# Antibody Fv variants against an HD domain-containing protein

An aspartate in a surface loop, just after a run of hydrophobic residues, marked the site on this target, an HD domain-containing protein from Pseudomonadota. All structures and outcomes here were computed, and none was checked by experiment.

Target sequence: MLLTRLQPLDELLQRHRPALGKDFIGYRNHVYRVINFCNLLIDANAQQLEKLAIAGAFHDLGIWTASTFDYLPPSLQLAEAHLDEIARPEWKSEVLAMIELHHKIGAATAHPGSLVESFRRADWIDVSLGLISFGIPRDARRQVFSAFPDAGFHLRLVQLSAKQCLTRPWKPLPMLRW

Starting Fv: VH: QVQLQESGPGLVKPSETLSLTCTVSGFSLSLYNLHWVRQAPGKGLEWLGVIRPSGSTDYNTPFTSRLTISVDTSKNQFSLKLSSVTAADTAVYYCARSDYRALDHWGQGTLVTVSS VL: EIVLTQSPDFQSVTPKEKVTITCRASQSVYNDFHWYQQKPDQSPKLLIKHATELASGIPSRFSGSGSGTDFTLTINSLEAEDAATYYCQQTFNTPYTFGQGTKLEIK

Co-folded model of the target and the binder:
């Protein structure tokens, strides 16, 4: 079943709507796709869904709040501040790892059922437009994309990548981890 | 209309493999977690395991070495195989789907008797 | 493994009365907790999902409460058709587990 309404996520995204501007719908749909791919991988429980909402909301947010394609440090700072605000410092290790490692090319941990690895896999499924599957059936991947249309998100990433390459050719993909 | 229906032999000999199939309609197998639950005569419900859309499985501890759950999306079916059965495996077997982990639709159940 | 303990095991109740059934989890399961009804010779039926949410098609006389470790199913104004066995279930962590059941009979 697709997750279409996550109140903690929607509240977090609304708080940052001014920074997201015209990209709000594209980013929101991207985050919902990533969380649904996570849930198709691990069937997240109530606590895991809350952590996914936080990691999802903040993972790319530095693109807009700090106006940079080197967005992992500013995204991590926002997520850490939020975890302090909600008095969940014990969640920092896992949530910040989800954000820091979501673009890692290889597996982040040996445990495929972990939130960190599931979030990384889910983001790669979305970035690849569903070509990378991690075992999720084609029908399921298509239904997630149908429920949460791209709304210009992938084109926006291409534009930002091109700008990064033109302005900082020595650091073209600063968010990747090996 | 969501439907699940168990099928398979009602009698299995000790030490053999119990094999059941659940045929579904009214929903996509690719989007739901699929479960097997059993109930020995006069006893409570016992969760056996789940298969997720990714193909990942979890099995209840006593069954980890004997139980296999698999899906055939082309046939709208998922199945259970329980090896090395004994009389203790005599039960009504239910297939079910979950929606956000709640088992919202169940098959009618099929009695499997393990007897020489 | 998370153990669920229901109370009582059996209850005989007069129609129109209020009935409560409790279930205690051996550790917090947050709201990953559900109630099922099973009438004789029938499949289980979902009554309450996520501790408090009434399942589709279930009469409003049924309600669920609690979170964490202590959960209650309430039937306001019991009807004859409510004679059944009731099971709690946690789905916070695998293996998912059921309570031992509470059999409800009409006096």

Binder residues are marked HC (heavy chain) or LC (light chain) and numbered sequentially along each chain, not by an antibody scheme. Each round was built on and compared with the current lead, initially the starting Fv.

Round 1. HC S56I + D99F + Y100D replaced a serine grazing target Leu41, an aspartate resting on target Met1, and a tyrosine that covered target Met1 to Leu3 and hydrogen-bonded to the backbone there. The computed result was far weaker binding. The variant could not be placed reliably on the target, and no single replacement could be blamed.

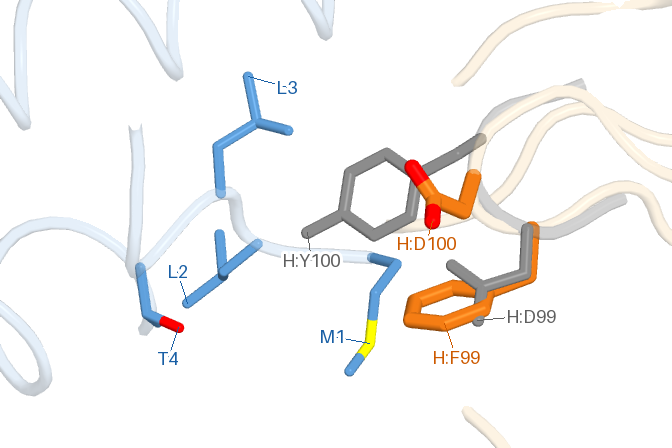
HC Y100D + D99F overlaid on the earlier pose near target Met1 to Thr4, with old side chains gray, new ones orange and target residues blue. Dashes in these pictures mark polar contacts in a single prediction; the text goes by what most predictions agree on, which may be fewer bonds.

Round 2. HC R101Q changed the CDR-H3 arginine that lay along target Asp43 to Asn45, forming a salt bridge with Asp43 and a hydrogen bond to the Ala44 backbone. This amounted to a large loss for predicted binding. No dependable pose emerged, but a shorter, neutral glutamine cannot form that salt bridge, which probably mattered.

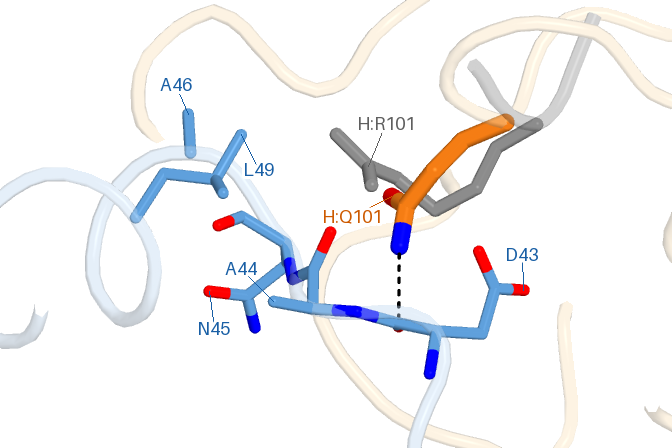
HC R101Q beside target Asp43, Ala44 and Asn45.

Round 3. HC S28R altered a CDR-H1 serine with no lasting target contact. The variant was predicted to keep about the affinity of the current lead and was not retained. The arginine formed a salt bridge with target Asp139, perhaps too exposed to water to add much.

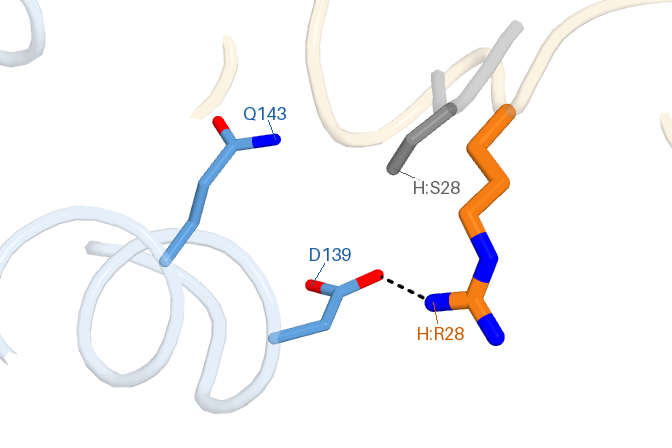
HC S28R with target Asp139 and Gln143.

Round 4. HC P53V exchanged the CDR-H2 proline that sat against target Leu40. Once valine was in the sequence, predicted affinity was far lower. The pose was too uncertain for contacts to explain this. In this version of the binder, the loop may have depended on proline's rigidity.

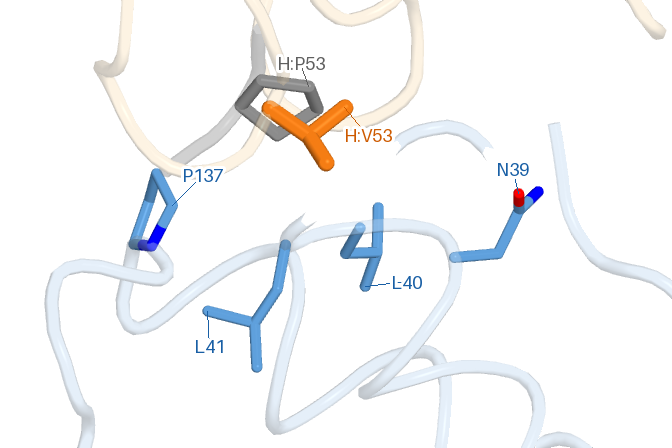
HC P53V overlaid on the earlier pose near target Leu40, Leu41 and Pro137.

Round 5. HC P53W put tryptophan in place of the same proline on target Leu40. Computed binding was much weaker, again without a trustworthy pose. Lost rigidity could account for this too, and the bulky ring may have lacked room.

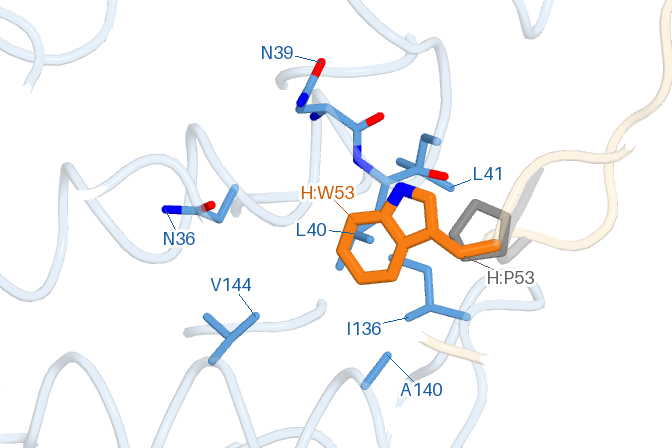
HC P53W overlaid on the earlier pose near target Leu40, Ile136 and Ala140.

Round 6. HC S54A removed the hydroxyl from a CDR-H2 serine touching target Leu41. This was a gain for predicted binding, and the variant became the current lead. Alanine kept that contact and added target Gly135 and Ile136, while HC Ser56 gained a hydrogen bond to the target Leu41 backbone. A methyl group probably suited this hydrophobic patch better than a hydroxyl, which is costly to bury.

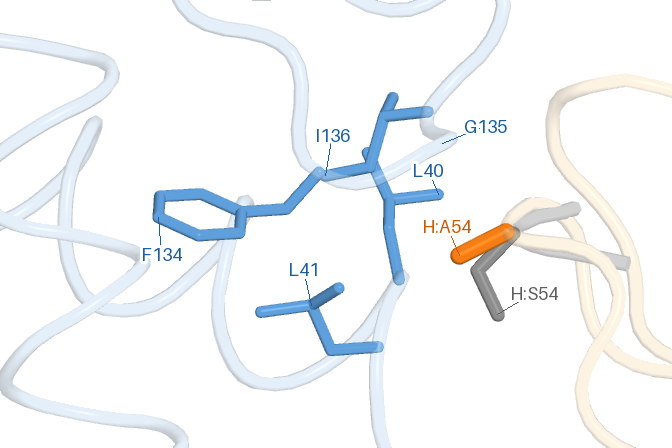
HC S54A among target Leu41, Gly135 and Ile136.

Round 7. HC S28V replaced a serine that by now hydrogen-bonded to target Asp139. The variant was expected to bind about as well as the current lead, which stayed in place. Valine leaned on target Gln143 instead, apparently trading one minor contact for another.

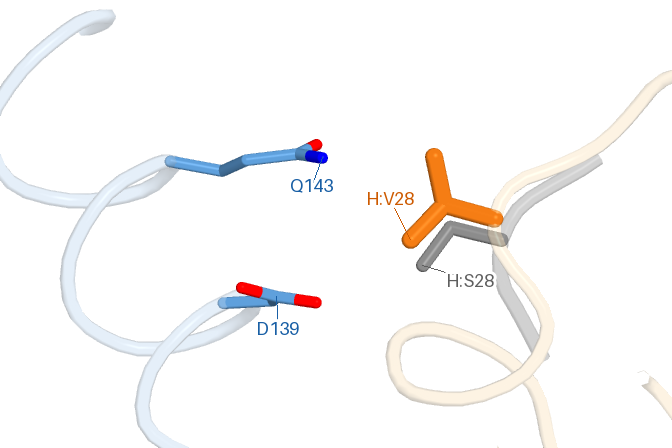
HC S28V with target Asp139 and Gln143.

Round 8. HC S28L swapped the same serine, the partner of target Asp139, for leucine. With it in place, predicted affinity was essentially unchanged, and serine was kept. Leucine reached both target Asp139 and Gln143. Similar results for polar, charged and hydrophobic side chains suggested a peripheral position.

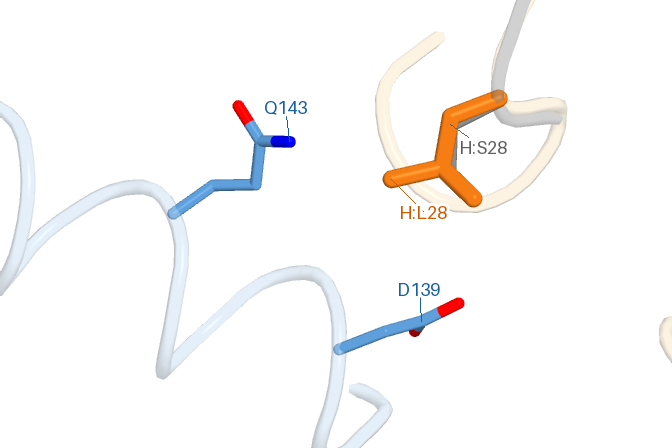
HC S28L with target Asp139 and Gln143.

Round 9. HC Y100S removed the CDR-H3 tyrosine that touched target Met1 and Leu3 and hydrogen-bonded to the target backbone at Leu2 and Leu3. Computed binding was tighter, making this the current lead. Serine made no persistent contact, and LC Tyr30 no longer packed against target Gln47, so the contacts did not explain the gain. The large ring may have carried a cost that outweighed its interactions.

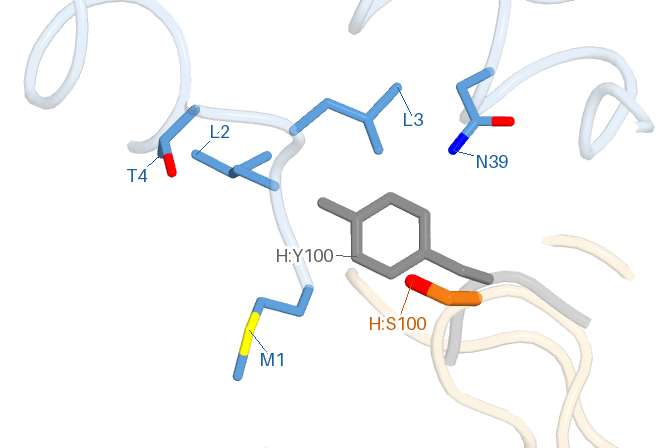
HC Y100S near target Met1, Leu2 and Leu3.

Round 10. LC Y96W enlarged a CDR-L3 aromatic residue that only brushed target Asp43. It counted as a gain for predicted binding and was carried forward. Tryptophan touched that aspartate just as lightly. Elsewhere, LC Asp32 gained contact with target Ala46, HC Ala54 left target Leu41, and HC Arg101 lost its hydrogen bond to target Ala44. Any benefit was probably indirect, perhaps through support of neighbouring loops.

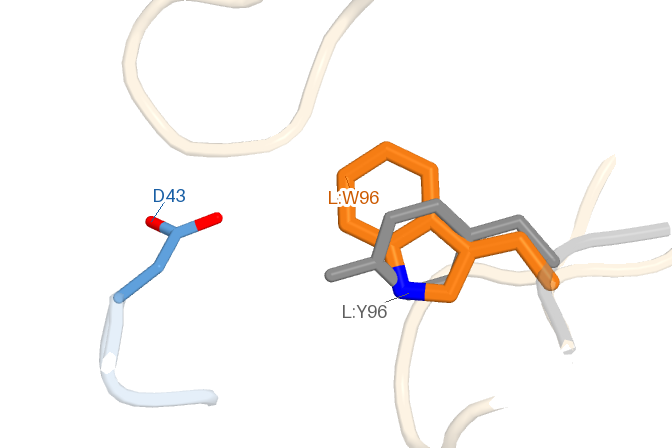
LC Y96W beside target Asp43.

Round 11. HC R52Y replaced the CDR-H2 arginine lying against target Ile42. The variant was predicted to lose affinity and was dropped. Tyrosine lay on target Asp43 instead, and HC Arg101 regained its bond to target Ala44. Giving up the isoleucine contact and a positive charge near the aspartate may have cost more than that bond returned.

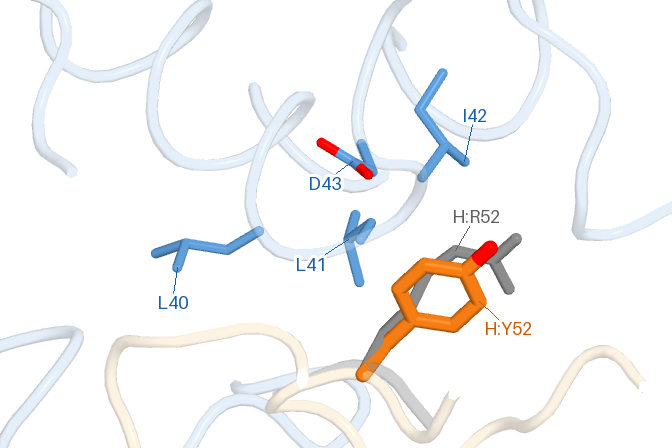
HC R52Y with target Ile42 and Asp43.

Round 12. HC L29V + P53V + S100Q changed the proline on target Leu40 and two residues without stable target contacts. Once all three were in, predicted affinity was higher, and the variant became the current lead. HC Val53 spanned target Leu40 and Pro137, HC Gln100 skimmed target Met1 to Leu3, and HC Val29 stayed out of steady contact. HC Ala54 returned to target Leu41, and HC Arg101 bonded to target Ala44 again. Broader hydrophobic packing may have helped, but no replacement was isolated. The contrast with round 4 suggested that the effect of HC P53V depended on the surrounding sequence.

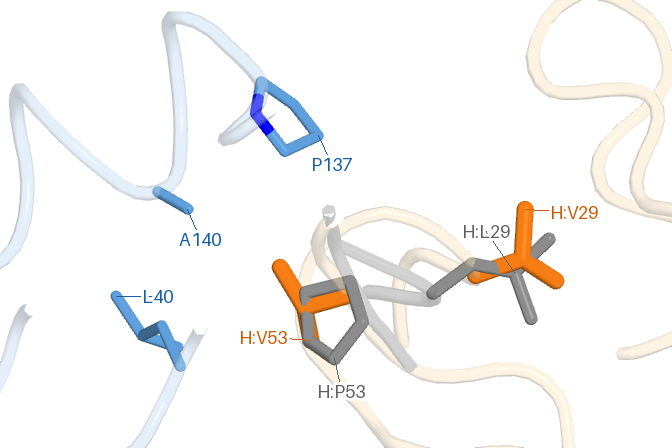
HC P53V + L29V with target Leu40, Pro137 and Ala140.

Round 13. HC A54I + HC R101N + LC F92Q replaced the alanine on target Leu41 and Ile136, the arginine paired with target Asp43, and the phenylalanine against target Asn45 and Gln47. Computed binding was far weaker, and the current lead stood. HC Ile54 kept the same neighbours, while LC Gln92 traded ring packing for a hydrogen bond to target Gln47. HC Asn101 made only a hydrogen bond to target Asp43, whose salt bridge passed to HC Arg52. Losing the broad grip of HC Arg101 was a plausible cause, consistent with round 2, though the other replacements may have contributed.

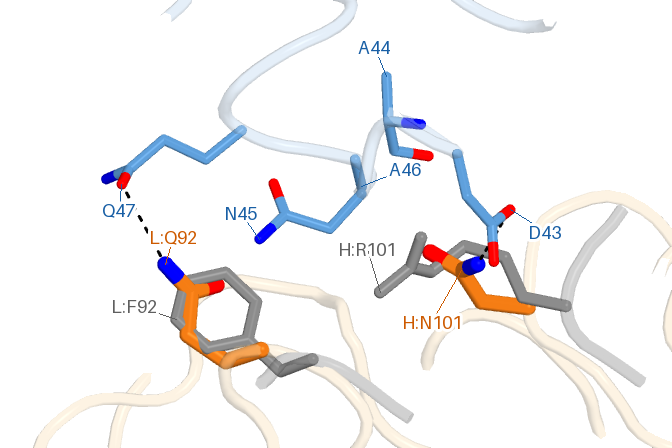
HC R101N + LC F92Q along target Asp43 to Gln47.

Round 14. HC S30I + HC D99G + LC F92L changed a serine that touched target Pro137 and hydrogen-bonded to target Asp139, an aspartate bonded to the target Met1 backbone, and the phenylalanine on target Asn45 and Gln47. Together they were a large loss for predicted binding and were discarded. HC Ile30 touched both of the serine's partners without the hydrogen bond, HC Gly99 hardly reached target Met1, and LC Leu92 kept only its backbone bond to target Asn45. The lost hydrogen bonds and aromatic packing probably added up, in unknown shares.

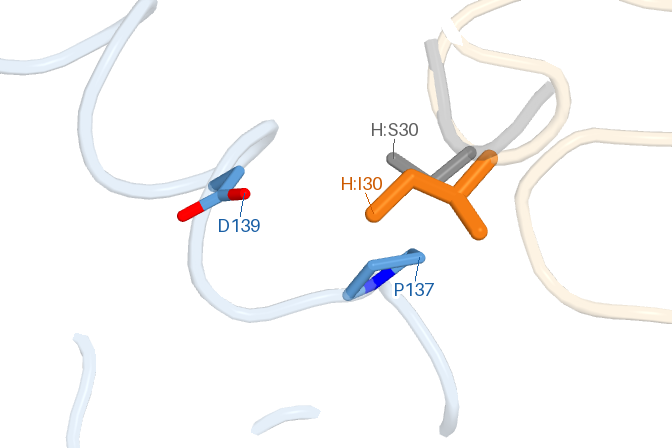
HC S30I with target Pro137 and Asp139.

The best design overall came from round 12 and was predicted to bind far better than the start. It carried HC L29V + P53V + S54A + Y100Q and LC Y96W.

Final Fv: VH: QVQLQESGPGLVKPSETLSLTCTVSGFSVSLYNLHWVRQAPGKGLEWLGVIRVAGSTDYNTPFTSRLTISVDTSKNQFSLKLSSVTAADTAVYYCARSDQRALDHWGQGTLVTVSS VL: EIVLTQSPDFQSVTPKEKVTITCRASQSVYNDFHWYQQKPDQSPKLLIKHATELASGIPSRFSGSGSGTDFTLTINSLEAEDAATYYCQQTFNTPWTFGQGTKLEIK

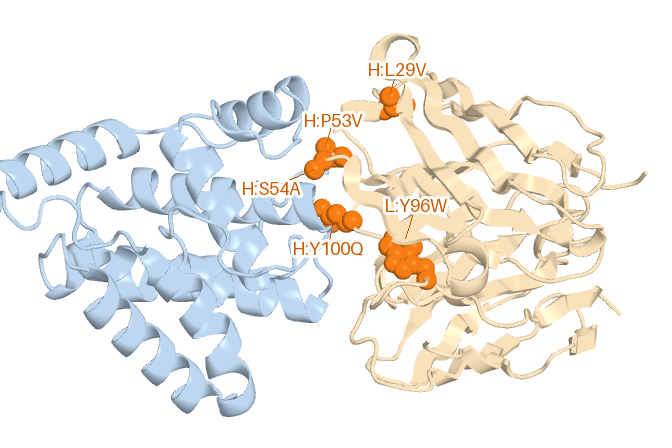
The final complex, with the target pale blue, the binder pale orange and side chains that differ from the start as orange spheres.

The predictions favored a long, positive side chain at HC 101, where arginine paired with target Asp43 and followed the adjoining backbone. Over target Leu40, Leu41, Ile136 and Pro137, they favored compact nonpolar residues: alanine at HC 54, and proline or, in the final sequence context, valine at HC 53. Arginine was preferred to tyrosine at HC 52, and tryptophan to tyrosine at LC 96.

The modelled interface also rested on hydrogen bonds from HC Ser30 and HC Asp99 and on the ring of LC Phe92, although these were changed only in combinations. HC 28 was tolerant, and HC 100 needed no aromatic ring. The predictions argued against shorter, neutral residues at HC 101, against tryptophan at HC 53 where it was tried, and against assuming that an added contact means tighter binding.